# Computed substitutions in a helical minibinder against a Bacillota ATP-binding protein

M89 was the most distinctive residue of the site: a methionine, flexible and greasy, held on a target helix amid charged and polar neighbours. Around it lay L86, I90 and L94, which are nonpolar, and S93, which is polar. Acidic residues flanked this strip, with E92 and E45 close by and E34, D37 and D38 further along. The basic residues R19 and R40 completed the surface. A binder therefore had to cover grease and answer charges of both signs.

The target was an ATP-binding protein from Bacillota, and the sequence shown may be one domain of it. The binder was a 79-residue minibinder. Every structure and every binding outcome described here was computed, not measured.

Target sequence: METVSLVIPSDPKYVTTLRLVTASIARKMGFDIEAVDDLRVCVSEAVNYLFPFNDQIQVKFSEEEDRIVITIIAKAPFDDSKEGRLHRMIMESLLDGVEDREDGLVLSKGL

Starting binder sequence: SEEFEKAALELIRLLIAHLQKKFRKEGGANYTEDELRQIVEDFLIKELGEAPEEYVEILVAVAIHQQGEFNAMVADELN

The two are predicted to dock like this:
């Protein structure tokens, strides 16, 4: 299984690039339009949450059986603010898995 | 509680799906916070038969956030 890796500066203009790459990969894996849109929302939520703590963010896309796995490598301090909890609740509502790590986030969704 | 959180996550998922369909049909989203609150209350009444304030507060925050995200995604597609 091949991994696609992307490194972006922490700049809002590159969130568009990330969303496009996410949509492309998810379509190739066979996700329907609603699931593709959910994944686009979640990568935006994740990087917008992480931008204040990082100069750049690495995102890896992989497939585990019939699941997309998006590994975000970045400083990810715990944020118990209203904004931090809102980002987390949105991702948790749309994904099968959201795993916090000190060095990032792991997002997953099954077909 | 765990039961409350599970219900809230499911309601958030359903609300986001509802809003994405609504905003996509309308070609954008320009609602005030009061209008989004009404949309959330109507949604909760449909889903639960009532609009408990603790769910309304969470879902309004989600709706405001999702309107911003949807408009950003539309801008991406136009560019």
């Amino acid at each position: 299984m091949e991994t696609v890796s992307l490194v972006i500066p922490s700049d809002p203009k590159y969130v568009t690039t990330l969303r496009l790459v996410t949509a492309s990969i998810a379509r190739k894996m066979g996700f329907d339009i609603e699931a593709v849109d959910d994944l686009r929302v979640c990568v935006s939520e994740a990087v917008n949450y992480l931008f204040p703590f990082n100069d750049q963010i690495q995102v890896k896309f992989s497939e585990e059986e019939d699941r997309i796995v998006i590994t975000i490598i970045a400083k990810a301090p715990f944020d118990d603010s209203k904004e931090g909890r809102l980002h987390r609740m949105i991702m948790e509502s749309l994904l099968d898995g959201v795993e916090d790590r000190e060095d990032g986030l792991v997002l997953s969704k099954g077909l | 509680s765990e039961e409350f959180e599970k219900a809230a996550l499911e309601l958030i998922r359903l609300l986001i799906a509802h809003l994405q369909k609504k905003f996509r049909k309308e070609g954008g989203a320009n609602y005030t916070e009061d209008e989004l609150r009404q949309i959330v209350e109507d949604f909760l009444i449909k889903e639960l038969g009532e609009a408990p304030e603790e769910y309304v507060e969470i879902l309004v925050a989600v709706a405001i956030h999702q309107q911003g995200e949807f408009n950003a995604m539309v801008a991406d597609e136009l560019n």

In the starting model, binder helices 1 and 3 made the contacts. On helix 1, L9 and I12 lay against M89, R13 against S93 and I16 against L94, while R24 formed a salt bridge with D37. On helix 3, A61 and H65 covered L86, and D76 and E77 paired with R19 and R40 respectively. Each round below was compared with the parent, meaning the best design up to that point.

## Round 1: E5->Y

The binder was altered by E5->Y near the start of helix 1, and its predicted grip on the target was thereby tightened. In the parent, E5 sat close to E92, an unfavourable pairing of two acids. The modelled Y5 instead lay against M89 and formed a hydrogen bond with E92. Removing the like charge and adding an aromatic ring beside methionine probably both helped. Y5 was carried forward.

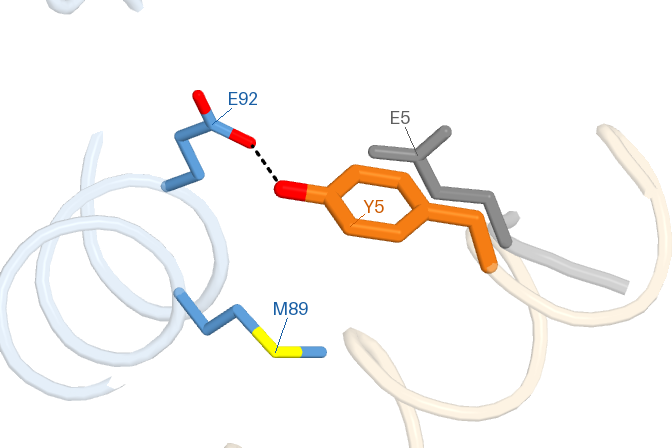
Close-up of E5->Y, with the old side chain in gray, the new one in orange and target residues M89 and E92 in blue. In every panel, a dashed line is a polar contact in that particular model; the text follows the consensus of the predictions, so the two can differ.

## Round 2: A61->D

When A61->D was introduced on helix 3, binding was predicted to stay about the same. A61 had rested on L86. The modelled D61 kept that contact and added a salt bridge with K82, a pairing of opposite charges. The contacts do not explain why this extra bridge brought no predicted gain. The parent kept A61.

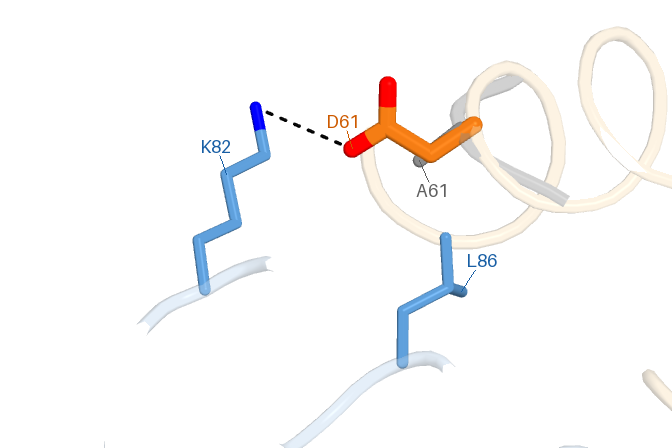
Close-up of A61->D with target residues K82 and L86.

## Round 3: I12->K

Had the binder taken on I12->K in the middle of helix 1, the expected result was a large loss of binding. I12 had covered M89 and S93 with a nonpolar side chain. The variant's placement on the target could not be modelled reliably, so no new contacts can be described. A likely reason for the loss is that lysine put a positive charge where the parent had matched grease with grease. I12 was retained.

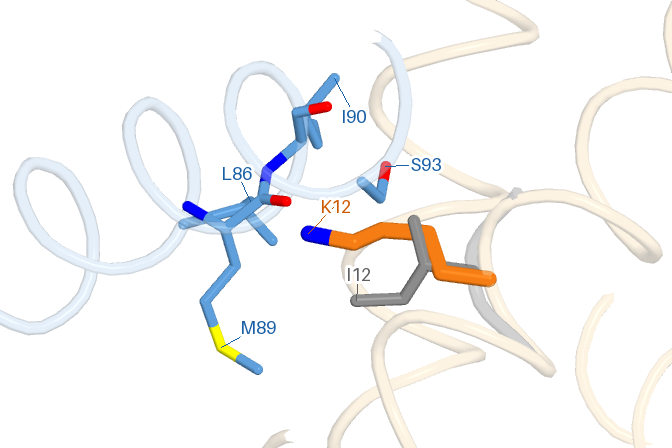
Close-up of I12->K, the variant laid onto the earlier design's pose, with target residues L86, M89, I90 and S93.

## Round 4: R24->E, V62->I and H65->Y

The variant combining R24->E, V62->I and H65->Y had a far lower predicted affinity than the parent. R24, on helix 1, had formed a salt bridge with D37. On helix 3, V62 had only grazed L86 and I90, whereas H65 had hydrogen-bonded to E45 and rested on E45, L86 and I90. No dependable model of the variant's interface emerged. Reversing the charge opposite D37 may well have hurt, but the three substitutions came together and their shares cannot be separated. None was kept.

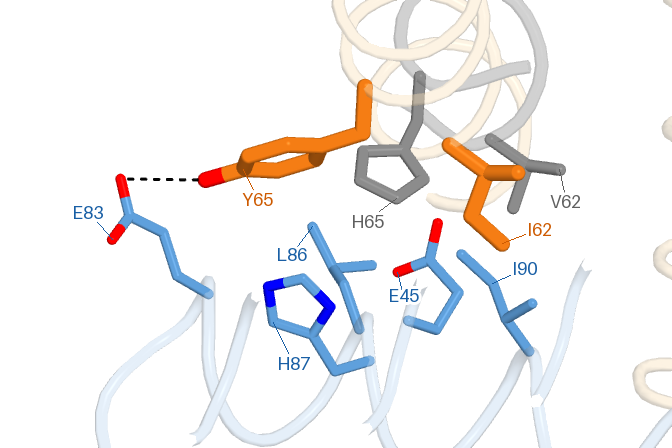
Close-up of H65->Y and V62->I with target residues E45, E83, L86, H87 and I90.

## Round 5: D76->K

The binder was altered by D76->K near the end of helix 3, and its predicted grip was loosened. D76 had hydrogen-bonded to T16, lain against it and formed a salt bridge with R19. The modelled K76 still touched T16 and hydrogen-bonded to the backbone of P12, while E69 of the binder gained a hydrogen bond to N48. These contacts apparently did not compensate for the lost bridge, plausibly because lysine carries the same charge as R19. D76 stayed.

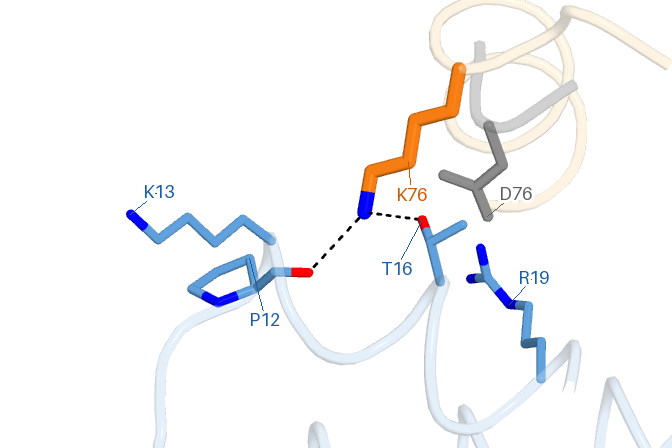
Close-up of D76->K with target residues P12, K13, T16 and R19.

## Round 6: R13->L

When R13->L was introduced on helix 1, binding was predicted to weaken greatly. R13 had lain against S93, a small polar residue. The variant gave no trustworthy arrangement at the interface, so the fate of that contact is unknown. One inference is that a nonpolar leucine suited this polar spot less well than arginine. The parent was unchanged.

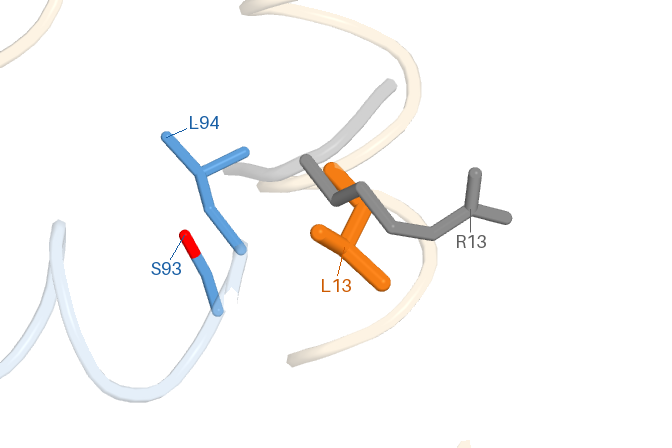
Close-up of R13->L, the variant laid onto the earlier design's pose, with target residues S93 and L94.

## Round 7: H65->Q

Had the binder taken on H65->Q on helix 3, a large loss of binding was the predicted result. H65 had bridged two kinds of surface, hydrogen-bonding to E45 while covering L86 and I90. The modelling did not settle on a reliable interface for Q65. Glutamine is polar but lacks an aromatic ring, so poorer cover of the nonpolar residues is a plausible cause. H65 remained in the parent.

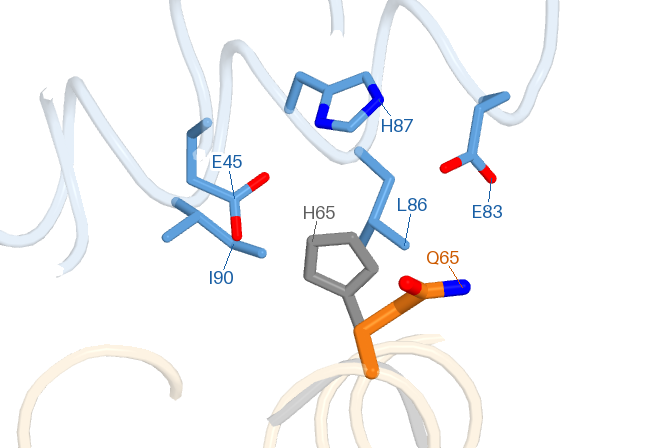
Close-up of H65->Q, the variant laid onto the earlier design's pose, with target residues E45, E83, L86, H87 and I90.

## Round 8: R13->V

The variant R13->V had a far lower predicted affinity than the parent. The starting contact was again that of R13 with S93 on the target, and again the variant's interface could not be modelled with confidence. Valine, like leucine, is nonpolar and uncharged, so the loss of arginine's polar, charged character is a reasonable, if unproven, explanation. R13 was kept.

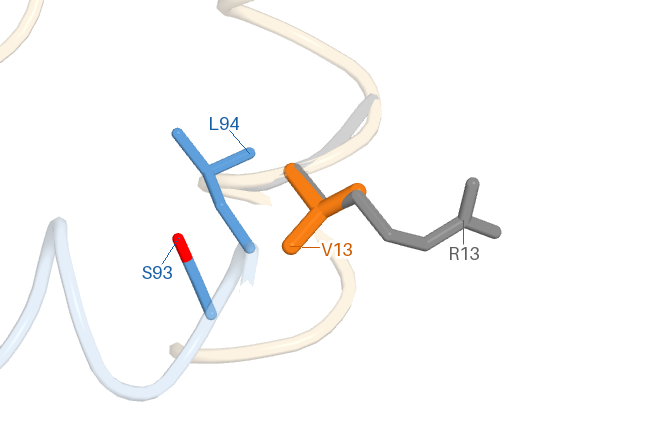
Close-up of R13->V, the variant laid onto the earlier design's pose, with target residues S93 and L94.

## Round 9: H18->K, K46->E and I58->L

The binder was altered by H18->K on helix 1, K46->E on helix 2 and I58->L on helix 3, and its predicted grip was tightened. Positions 18 and 46 had no steady target contact before or after. I58 had only skimmed M89, whereas the modelled L58 lay firmly against it. Elsewhere, Q20 gained a hydrogen bond to D38, and M73 gained contact with V41 and a hydrogen bond from its backbone to R40. Better nonpolar cover of M89 may have contributed, but no single substitution can be credited. All three were carried forward.

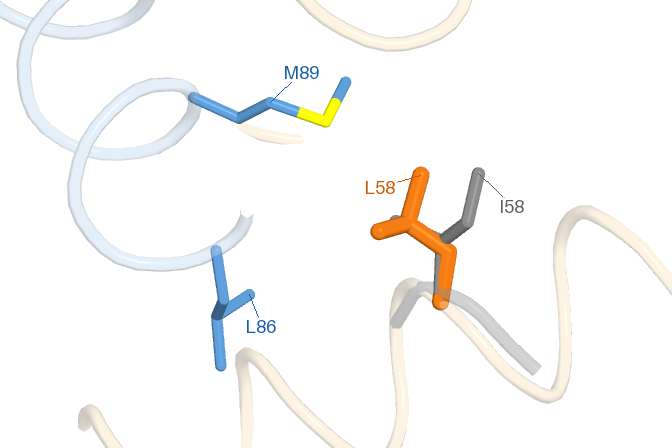
Close-up of I58->L with target residues L86 and M89.

## Round 10: R24->W

When R24->W was introduced on helix 1, binding was predicted to weaken. R24 had touched I33 and formed a salt bridge with D37, but the modelled W24 held no steady target contact. Q20 lost its hydrogen bond to D38, and M73 lost its contact with D37 and its backbone hydrogen bond to R40. A new salt bridge between E69 and R19 did not offset this. Tryptophan's lack of a positive charge to answer D37 is the likely reason. R24 stayed.

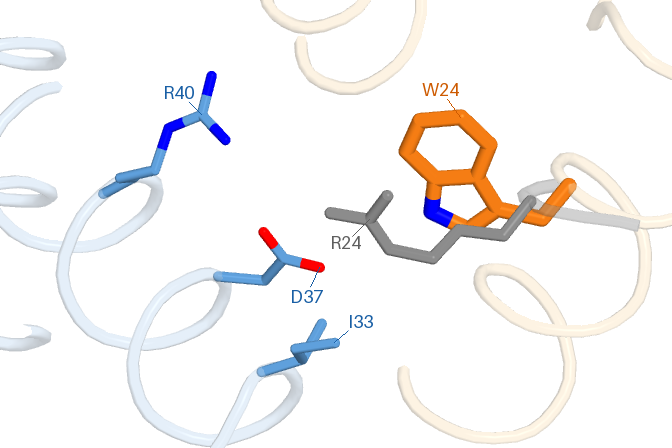
Close-up of R24->W with target residues I33, D37 and R40.

## Round 11: V62->T

Had the binder taken on V62->T on helix 3, the expected result was a loss of binding. V62 had made only marginal contact with L86 and I90, and T62 kept just the brush with L86. I12 gained contact with I90, but Q20 lost its bond to D38, and M73 lost its backbone hydrogen bond to R40 and its contact with V41. Threonine is more polar than valine, which may suit this nonpolar edge less well. The parent kept V62.

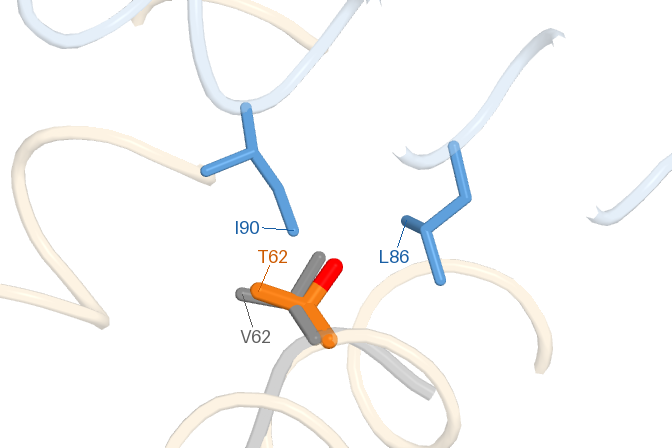
Close-up of V62->T with target residues L86 and I90.

## Round 12: L9->K, L58->V and A72->D

The variant combining L9->K on helix 1 with L58->V and A72->D on helix 3 had a lower predicted affinity than the parent. L9 had covered M89 and E92; K9 kept contact with E92 and made a backbone hydrogen bond to S93, but no longer covered M89. V58 only skimmed M89, where L58 had rested against it. Position 72 grazed R19 both before and after. Q20 and M73 also lost contacts with D38, D37 and R40. Reduced nonpolar cover of M89 is a plausible cause, though the three effects cannot be separated. None was adopted.

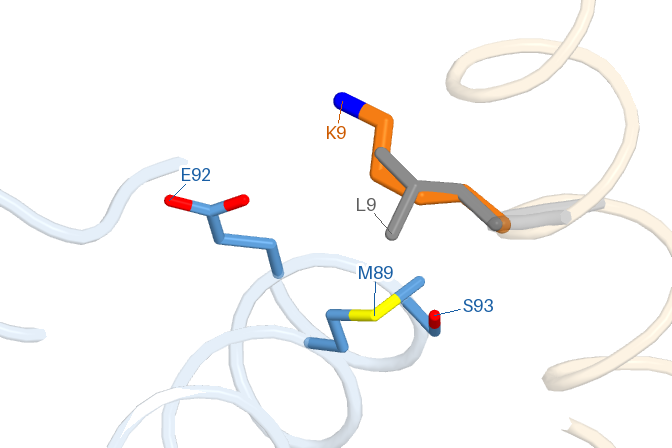
Close-up of L9->K with target residues M89, E92 and S93.

## Round 13: I16->A

The binder was altered by I16->A on helix 1, and its predicted grip was greatly loosened. I16 had lain against L94, and the much smaller A16 held no steady contact with the target. R13 lost its contact with S93 and Q20 its hydrogen bond to D38, while E69 gained contact with V41. Alanine was probably too small to fill the space beside L94. I16 was retained.

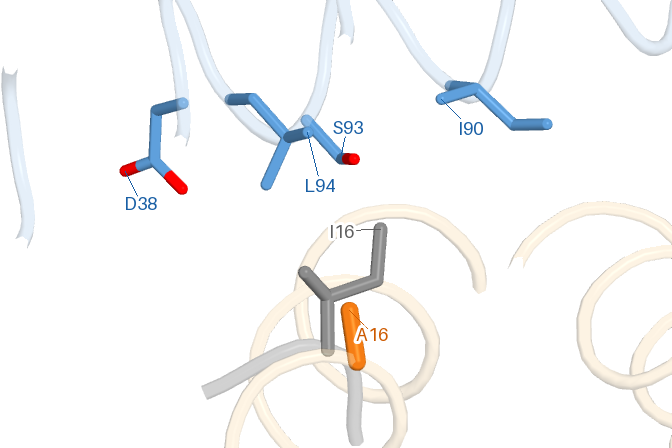
Close-up of I16->A with target residues D38, I90, S93 and L94.

## Round 14: R24->V

When R24->V was introduced on helix 1, binding was predicted to weaken. The salt bridge with D37 and the contact with I33 both disappeared, and V24 put nothing steady in their place. Q20 lost its bond to D38, and E77 lost its salt bridge with R40. As valine is uncharged, it could not answer D37, which probably accounts for part of the loss. R24 remained.

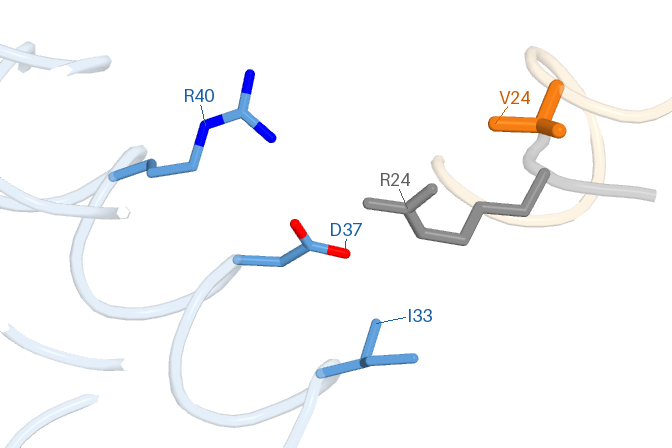
Close-up of R24->V with target residues I33, D37 and R40.

## Round 15: H65->Y

Had the binder taken on H65->Y alone on helix 3, a loss of binding was the predicted result. Yet the modelled Y65 kept both the hydrogen bond to E45 and the contact with I90, and it also lay against E45. The contacts therefore do not explain the loss. An aromatic ring and a bond to E45 were evidently not enough to match histidine in the prediction. H65 stayed.

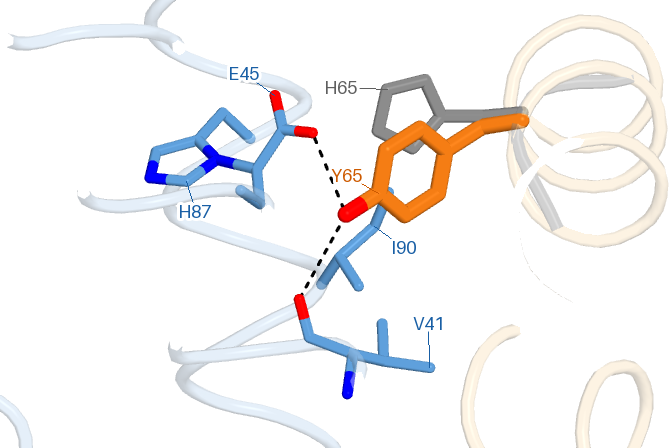
Close-up of H65->Y with target residues V41, E45, H87 and I90.

## Round 16: A17->G

The variant A17->G had a predicted affinity similar to the parent's. A17, on helix 1, had made only a glancing contact with E34, and G17 made no steady one. So small a contact probably contributed little in the first place. A17 was left in the parent.

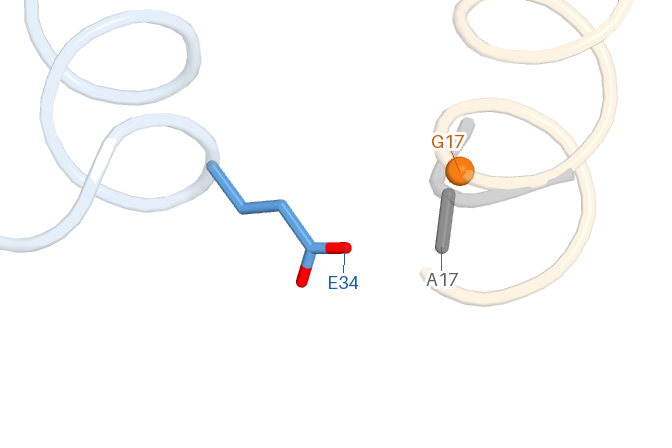
Close-up of A17->G with target residue E34.

## Round 17: Y5->N, A8->E and L58->M

The binder was altered by Y5->N and A8->E on helix 1 and L58->M on helix 3, and its predicted grip was greatly loosened. Y5 had covered M89 and E92 and hydrogen-bonded to E92; N5 held nothing steady. A8 had grazed M89, and E8 did not. M58 still lay against M89. F4 moved onto R88, M89 and E92, but L9 lost M89, A61 lost L86 and Q20 lost D38. Losing the aromatic ring at position 5 may have mattered, though the combination isolates no single cause. None was kept.

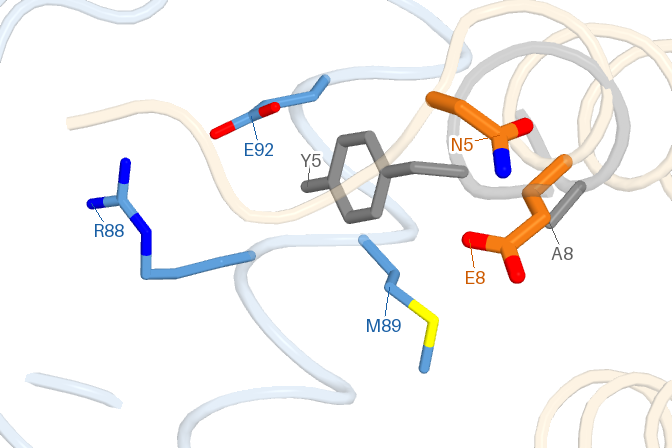
Close-up of Y5->N and A8->E with target residues R88, M89 and E92.

## Round 18: Q20->R

When Q20->R was introduced on helix 1, binding was predicted to improve. Q20 had made a hydrogen bond to D38. The modelled R20 formed salt bridges with both E34 and D38 and lay against D37. A positive charge in this acidic cluster is the likely reason for the gain. R20 was carried forward.

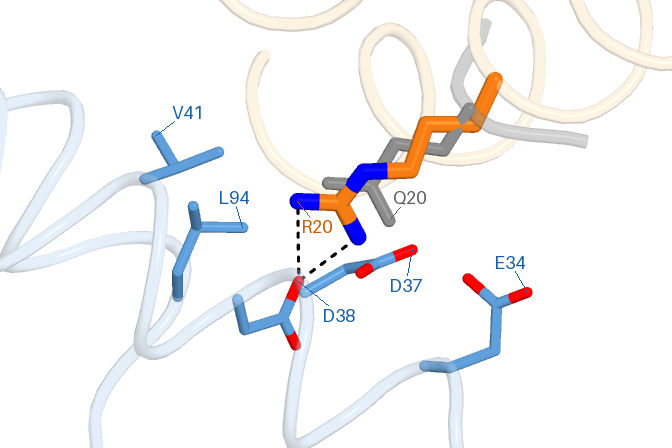
Close-up of Q20->R with target residues E34, D37, D38, V41 and L94.

## The resulting design

The best design overall was the round 18 variant, which combined E5->Y, H18->K, Q20->R, K46->E and I58->L. It was predicted to bind far better than the starting design, and its modelled interface was confident.

Final binder sequence: SEEFYKAALELIRLLIAKLRKKFRKEGGANYTEDELRQIVEDFLIEELGEAPEEYVELLVAVAIHQQGEFNAMVADELN

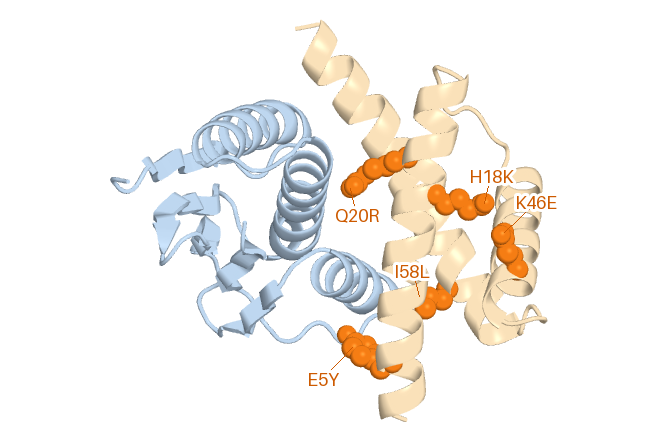
The whole final complex, with the target in pale blue, the binder in pale orange and the side chains that differ from the start as orange spheres.

## What this target wants from a binder

The predictions favored a nonpolar centre over M89, L86, I90 and L94. I12 and I16 should stay large and nonpolar, since lysine at 12 and alanine at 16 were both predicted to cost a great deal. An aromatic residue suited position 5, where glutamate had faced E92. Leucine looked suitable at 9 and 58, but the alternatives there were tried only in combinations, so that advice is less certain. Valine was favored over threonine at 62.

The acidic cluster of E34, D37 and D38 called for arginine at 20 and 24. Neutral replacements at 24 were predicted to weaken binding, and glutamate there appeared only in a failed combination. At the other end, R19 favored an acid at 76 over lysine. E77 paired with R40 but was never varied.

Two positions resisted simple substitution. R13 outperformed leucine and valine by a wide margin, so nonpolar residues are best avoided beside S93. H65 outperformed glutamine and tyrosine, although the tyrosine result lacks a clear explanation. Positions 17 and 61 were more forgiving: glycine and aspartate, respectively, changed little.

The main things to avoid are acids facing E92 or the acidic cluster, a positive charge facing R19, and polar or undersized side chains over the nonpolar strip. E69, still close to the like-charged E45 in the final model, was never tested and remains an open question.